# Nanobody variants against a DUF3349 domain-containing protein

Target, a DUF3349 domain-containing protein from Lysobacter capsici: MTSSDLPDHLRGTAELVARAYPHGIPAADYLPLLSVLAEHMSQSNLALLADVWSNHEGSGYNDVLRVLSDPAPSSAVRDRLDAAGFAQWVEQP

Starting nanobody, numbered sequentially along the chain: QLQLVESGGGLVQAGGSMRLSCAASRNVEDFLVGWHRQAPGKQRELVAKIFIAWIFYADSVKGRFTISRDNTKNTVYLQMNSLKVEDTAVYYCAAIVILEKGTYWGQGTQVTVSS

All structures and binding effects described here are computed predictions, not experimental measurements.

## G102T

G102T, in CDR3, scores above the starting design and becomes the incumbent. Neither glycine nor threonine keeps a consistent contact with the target, but binder I98 gains one with target L6. The benefit may be indirect, with the less flexible threonine helping to position the loop.

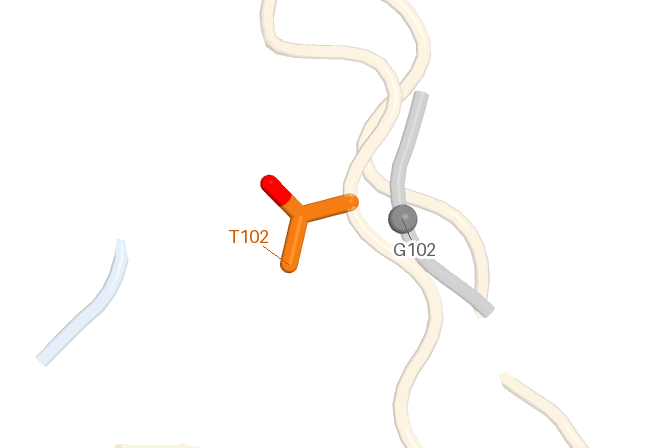
G102T, with the old side chain gray and the new one orange; target residues, blue in close-ups, are too distant to be drawn here. These views use one predicted model apiece and draw its polar contacts as dashes; the text counts only contacts that most of the models share.

## E29D

The CDR1 edit E29D scores level with the incumbent and is not kept. Glutamate forms a salt bridge with target R11, which the shorter aspartate only grazes, and binder F51 loses contact with target L6. This particular salt bridge appears dispensable.

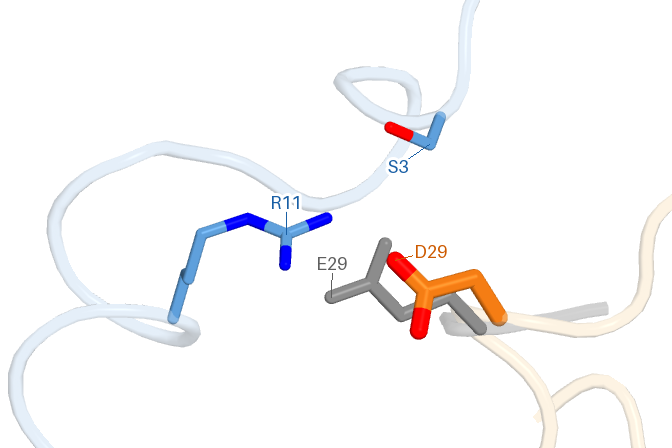
E29D with target S3 and R11.

## R26I

R26I scores far below the incumbent. The CDR1 arginine pairs with the negative charge of target D5, whereas the mutant cannot be placed reliably on the target. Isoleucine is short and uncharged, so loss of that salt bridge is a plausible cause.

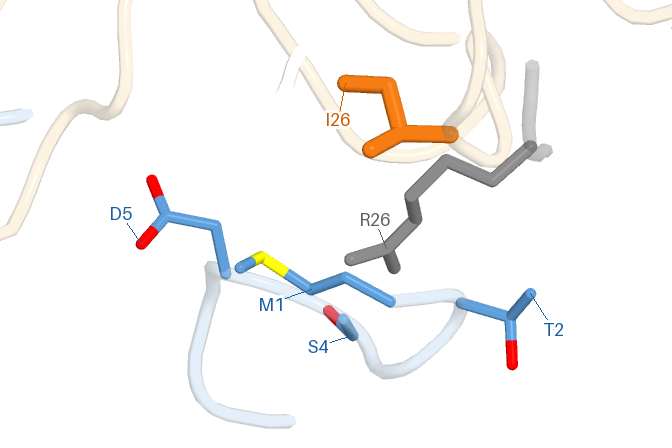
R26I with target M1, T2, S4 and D5.

## D30W

With D30W, the design scores below the incumbent. Although this CDR1 aspartate lies near the like charge of target D5, it rests against target L6, hydrogen-bonds to that residue's backbone and forms a salt bridge with target R11. Tryptophan contacts both L6 and R11 but makes neither polar interaction. Binder E29 also loses its bridge to target R11, and binder I98 its contact with target L6. Bulk seems a poor substitute for charge here.

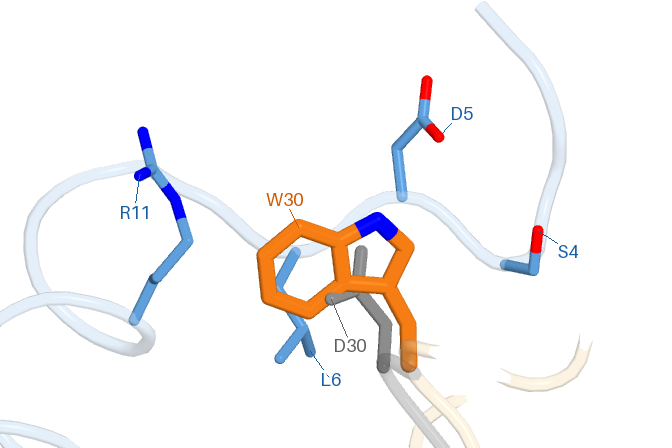
D30W with target S4, D5, L6 and R11.

## D30S/F51Y

The double mutant D30S/F51Y scores far below the incumbent and has no dependable predicted binding mode. Serine removes the charge that pairs with target R11. In CDR2, tyrosine adds a hydroxyl where binder F51 sits among the nonpolar target residues L6, A14, L49 and V52. Either edit could be harmful, and their effects cannot be separated.

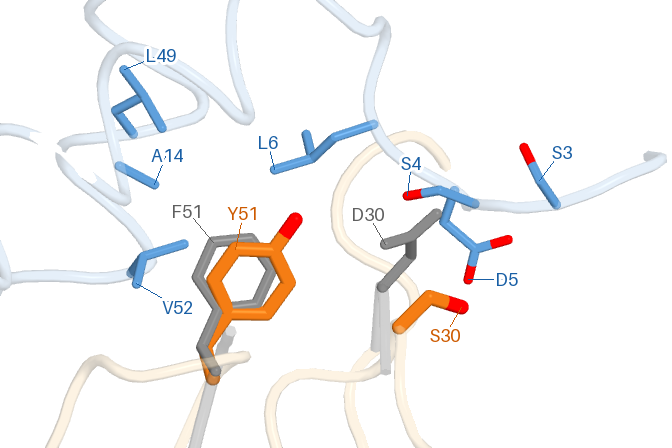
D30S/F51Y with nearby target residues, including D5, L6, A14, L49 and V52.

## W54V

W54V, in CDR2, also scores far below the incumbent. The tryptophan lies against target A18, V52 and W53, and with valine the nanobody's placement becomes uncertain. Valine is hydrophobic but probably too small to cover this helical surface.

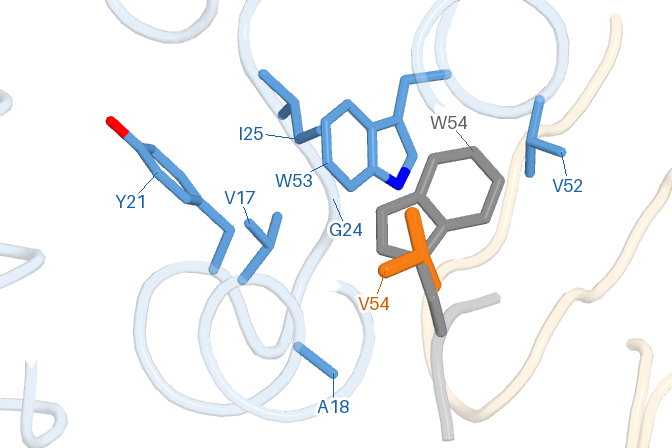
W54V with target V17, A18, Y21, G24, I25, V52 and W53.

## E100R

E100R scores about the same as the incumbent, which is retained. The CDR3 glutamate only brushes target S3, and arginine finds no lasting partner. Neighboring binder K101 gains a salt bridge with target D51, without evident benefit.

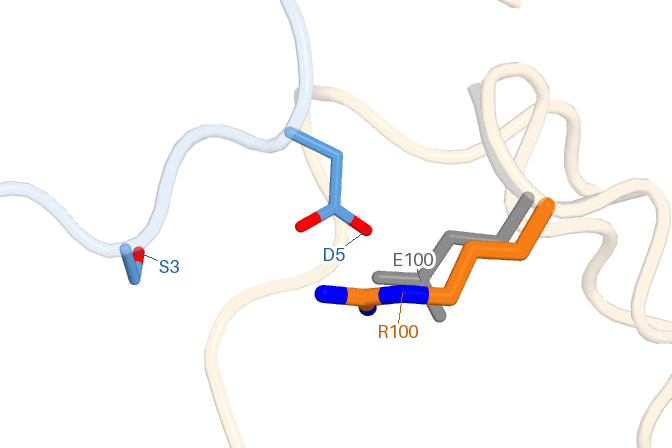
E100R with target S3 and D5.

## F51K/E100N

Together, F51K and E100N score far below the incumbent, and the modelled complex is unreliable. Lysine brings a charge to the position facing target L6, A14, L49 and V52, while asparagine replaces a glutamate that scarcely reaches target S3. The tolerance of E100R makes F51K the likelier cause, though it is not tested alone.

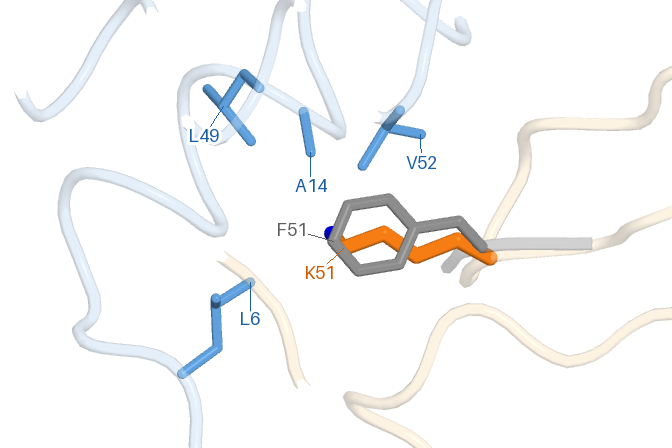
F51K, laid onto the earlier design's pose, with target L6, A14, L49 and V52.

## V97D

V97D scores above the incumbent and is carried forward alongside G102T. The CDR3 valine has no persistent target contact, whereas aspartate lightly touches target S3 and S4. A polar side chain may suit these loop serines, although such faint contacts explain the gain only weakly.

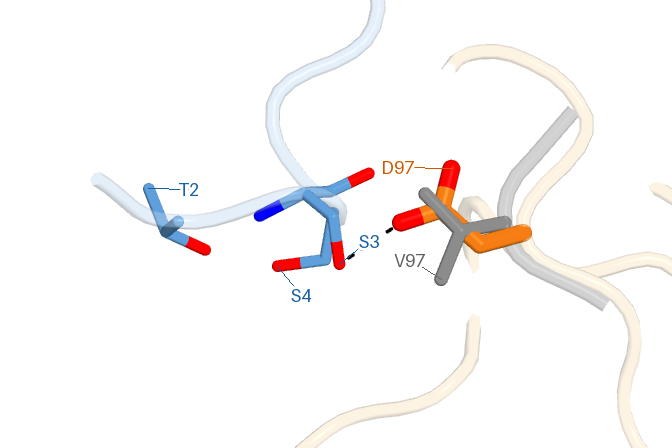
V97D with target T2, S3 and S4.

## I55L/D97L

I55L/D97L scores below the new incumbent. In CDR2, isoleucine skims target P22, H23 and G24, while leucine makes a backbone-to-backbone hydrogen bond with G24. At binder position 97, leucine loses the light contacts with target S3 and S4. Returning to an aliphatic residue may undo the gain from V97D, but I55L could also contribute.

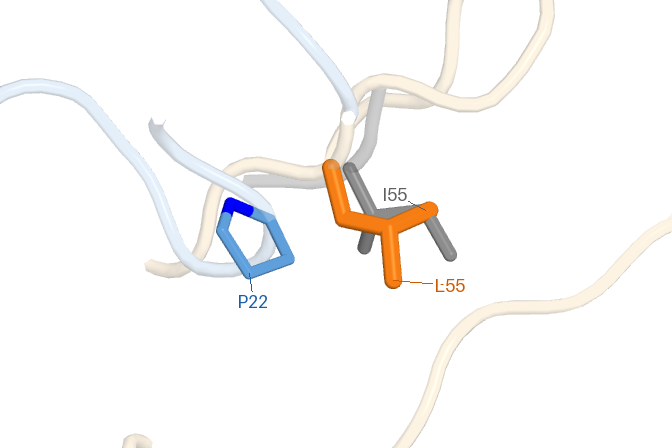
I55L with target P22.

## F56G

F56G scores on a par with the incumbent and is not adopted. The CDR2 phenylalanine leans on target N55, and glycine gives up that contact. The ring therefore seems to add little to predicted binding.

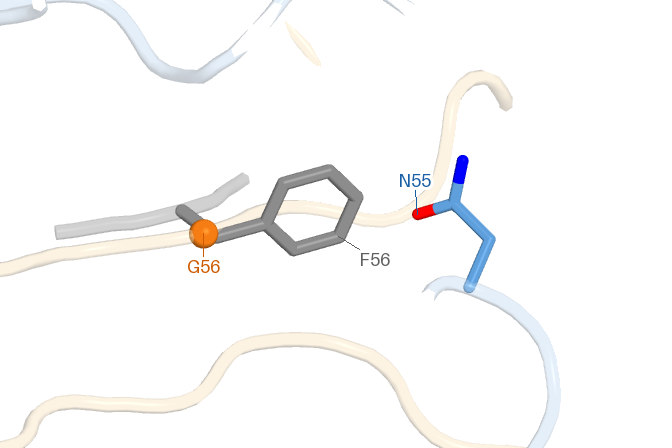
F56G with target N55.

## W54D

The W54D mutant scores far below the incumbent. Tryptophan covers target A18, G24, V52 and W53, whereas aspartate yields no trustworthy arrangement of the complex. Since nonpolar valine also fares badly, loss of the large ring is the likely common cause, with charge a possible further penalty.

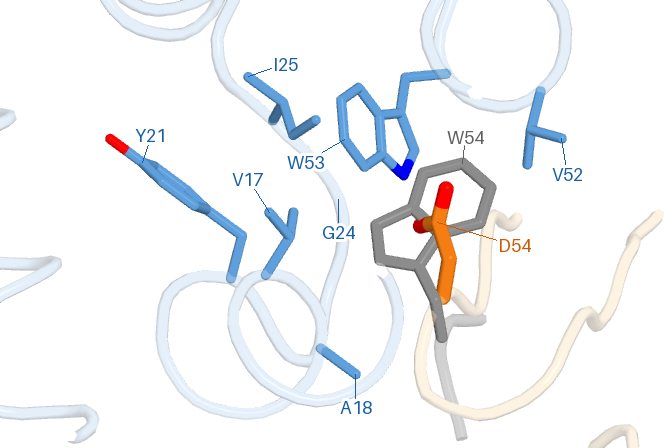
W54D, laid onto the earlier design's pose, with target residues including A18, G24, V52 and W53.

## D30Y/E100Y

Combining D30Y with E100Y gives a mutant that scores below the incumbent. Binder D30 contacts target S4, hydrogen-bonds to the target L6 backbone and pairs with target R11; tyrosine keeps only a glancing contact with R11. Binder I52 exchanges target E15 for R11, and binder position 100 has no stable contact before or after. As with D30W, the lost polar interactions are the probable cause, though the edits are not separated.

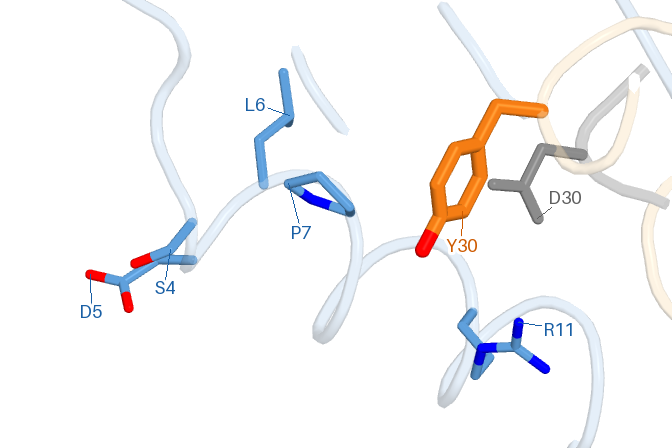
D30Y with target S4, D5, L6, P7 and R11.

## D97Y

D97Y scores level with the incumbent, so aspartate stays. Tyrosine replaces the faint contacts at target S3 and S4 with hydrogen bonds to the backbone of target D5 and L6. Meanwhile, binder I98 loses target V52 and binder L99 loses target L6. The polar gains and hydrophobic losses may cancel.

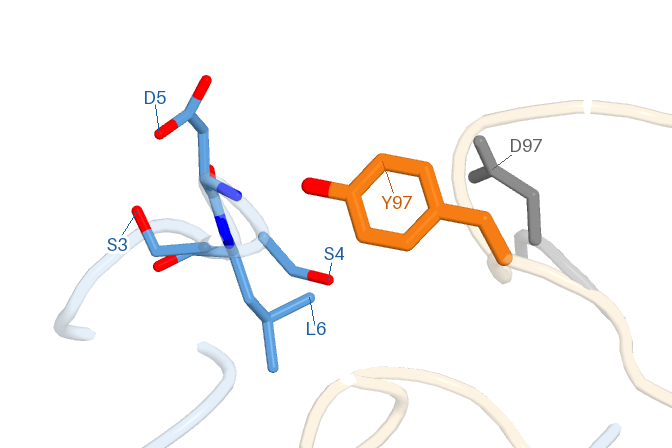
D97Y with target S3, S4, D5 and L6.

## E29D on the V97D/G102T background

On this background, E29D again scores about the same as the incumbent and is left out. Neither acid now holds a contact with the target, supporting the view that binder position 29 is peripheral.

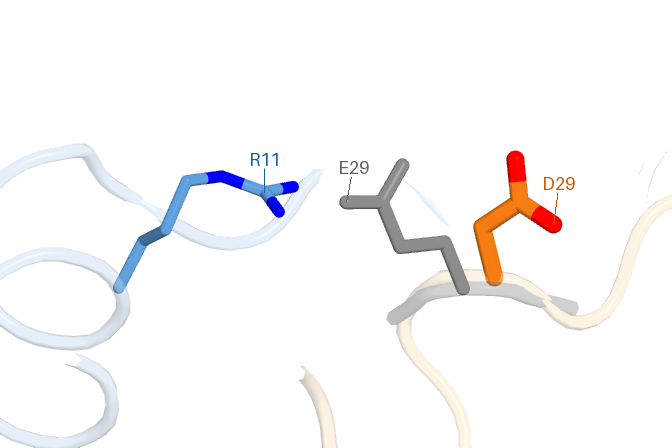
E29D with target R11.

## F51I

F51I alone scores far below the incumbent. Phenylalanine fits among target L6, A14, L49 and V52, but the isoleucine mutant cannot be positioned with any certainty. Hydrophobicity appears insufficient, and the site probably needs the ring's reach and flat shape.

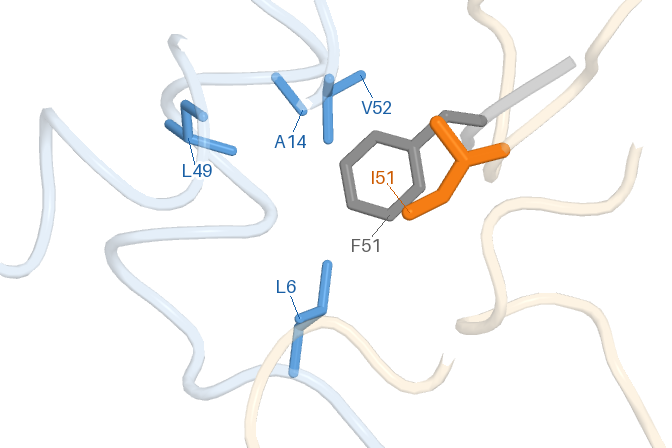
F51I with target L6, A14, L49 and V52.

## F56N/I96T

F56N/I96T scores above the incumbent, and both edits are kept. Asparagine trades phenylalanine's packing against target N55 for light contacts with target G24 and N55. At CDR3 position 96, neither isoleucine nor threonine consistently meets the target. Both edits add polarity, but the contacts do not explain the gain, and neither edit can be credited alone.

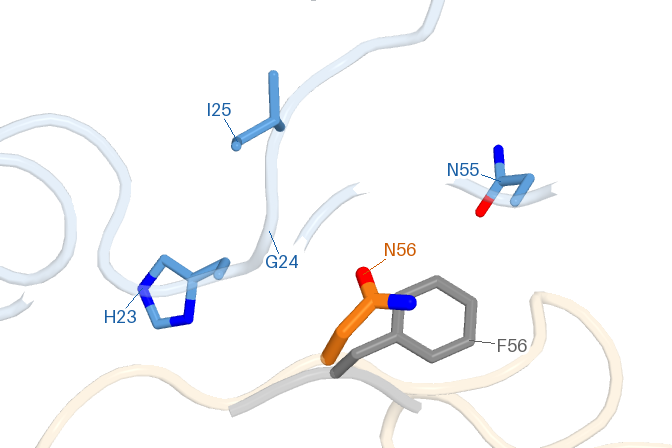
F56N with target H23, G24, I25 and N55.

## I52Y/W54L

The CDR2 pair I52Y/W54L scores far below the new incumbent. Tyrosine keeps isoleucine's contacts with target L6 and A14 but exchanges E15 for R11, while binder D30 loses its salt bridge to that arginine. Leucine retains target A18, I25 and W53 and adds Y21, but loses G24 and V52. The result fits the other replacements of binder W54, although the broken salt bridge may also matter.

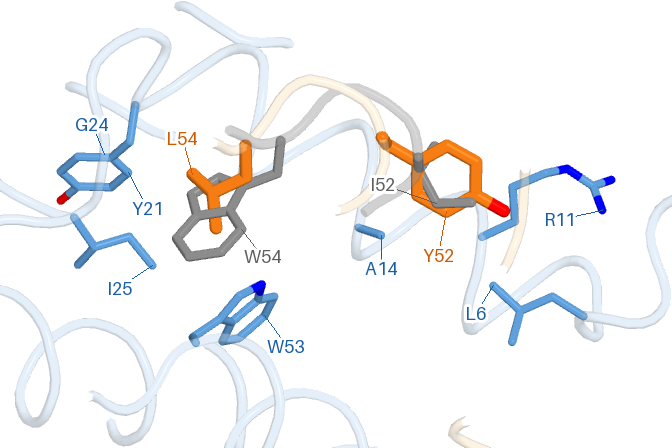
I52Y/W54L with target L6, R11, A14, Y21, G24, I25 and W53.

## E100K

E100K scores roughly even with the incumbent and is not retained. Neither glutamate nor lysine engages the target steadily. As with E100R, reversing this CDR3 charge seems to matter little.

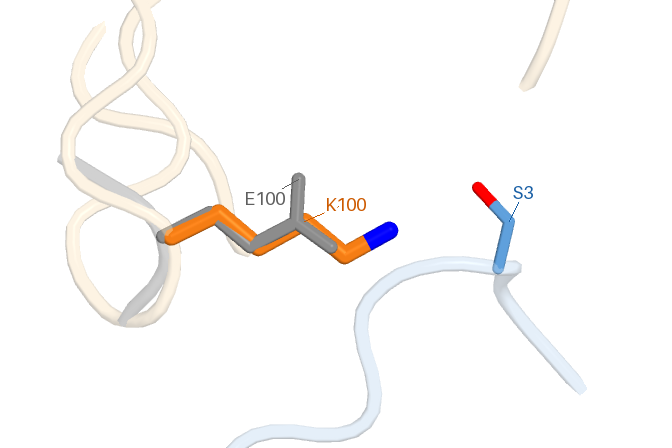
E100K with target S3.

## F56N/I96T/V97D/G102T

The best design overall carries F56N/I96T/V97D/G102T and scores far above the start. Its interface is predicted with moderate confidence.

Final nanobody: QLQLVESGGGLVQAGGSMRLSCAASRNVEDFLVGWHRQAPGKQRELVAKIFIAWINYADSVKGRFTISRDNTKNTVYLQMNSLKVEDTAVYYCAATDILEKTTYWGQGTQVTVSS

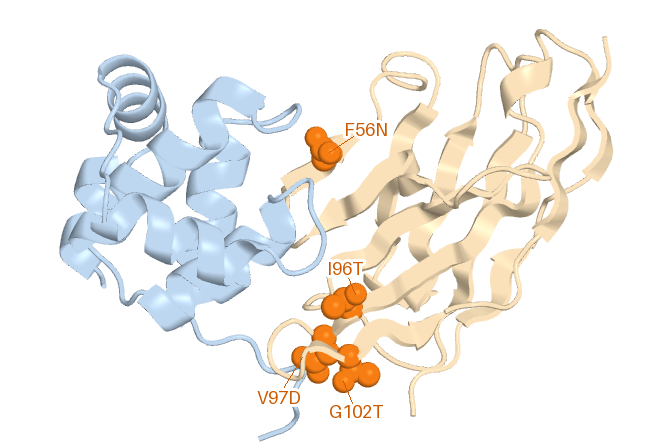
The final complex, with the target pale blue, the binder pale orange and side chains that differ from the start as orange spheres.

## What the predictions favor

The predictions favor a CDR2 aromatic core against the target's helices. Binder position 51 suits phenylalanine, facing target L6, A14, L49 and V52. Binder position 54 suits tryptophan, spanning target A18, G24, I25, V52 and W53. In CDR1, they favor arginine at 26 for target D5 and aspartate at 30 for target R11 and the L6 backbone.

Binder L32, I52, I98 and L99 add hydrophobic contacts, while binder K49 and the backbone of I55 hydrogen-bond to the target backbone. None of these is edited alone, so their preferences remain open.

The gains come from outside this core, with small polar residues: aspartate at binder position 97, threonine at 102, and asparagine at 56 together with threonine at 96. Binder position 29 accepts either acid, and 100 either charge. The predictions argue against shrinking or adding polarity to binder F51 or W54, putting a bulky aromatic in place of D30, or trading R26 for a nonpolar residue.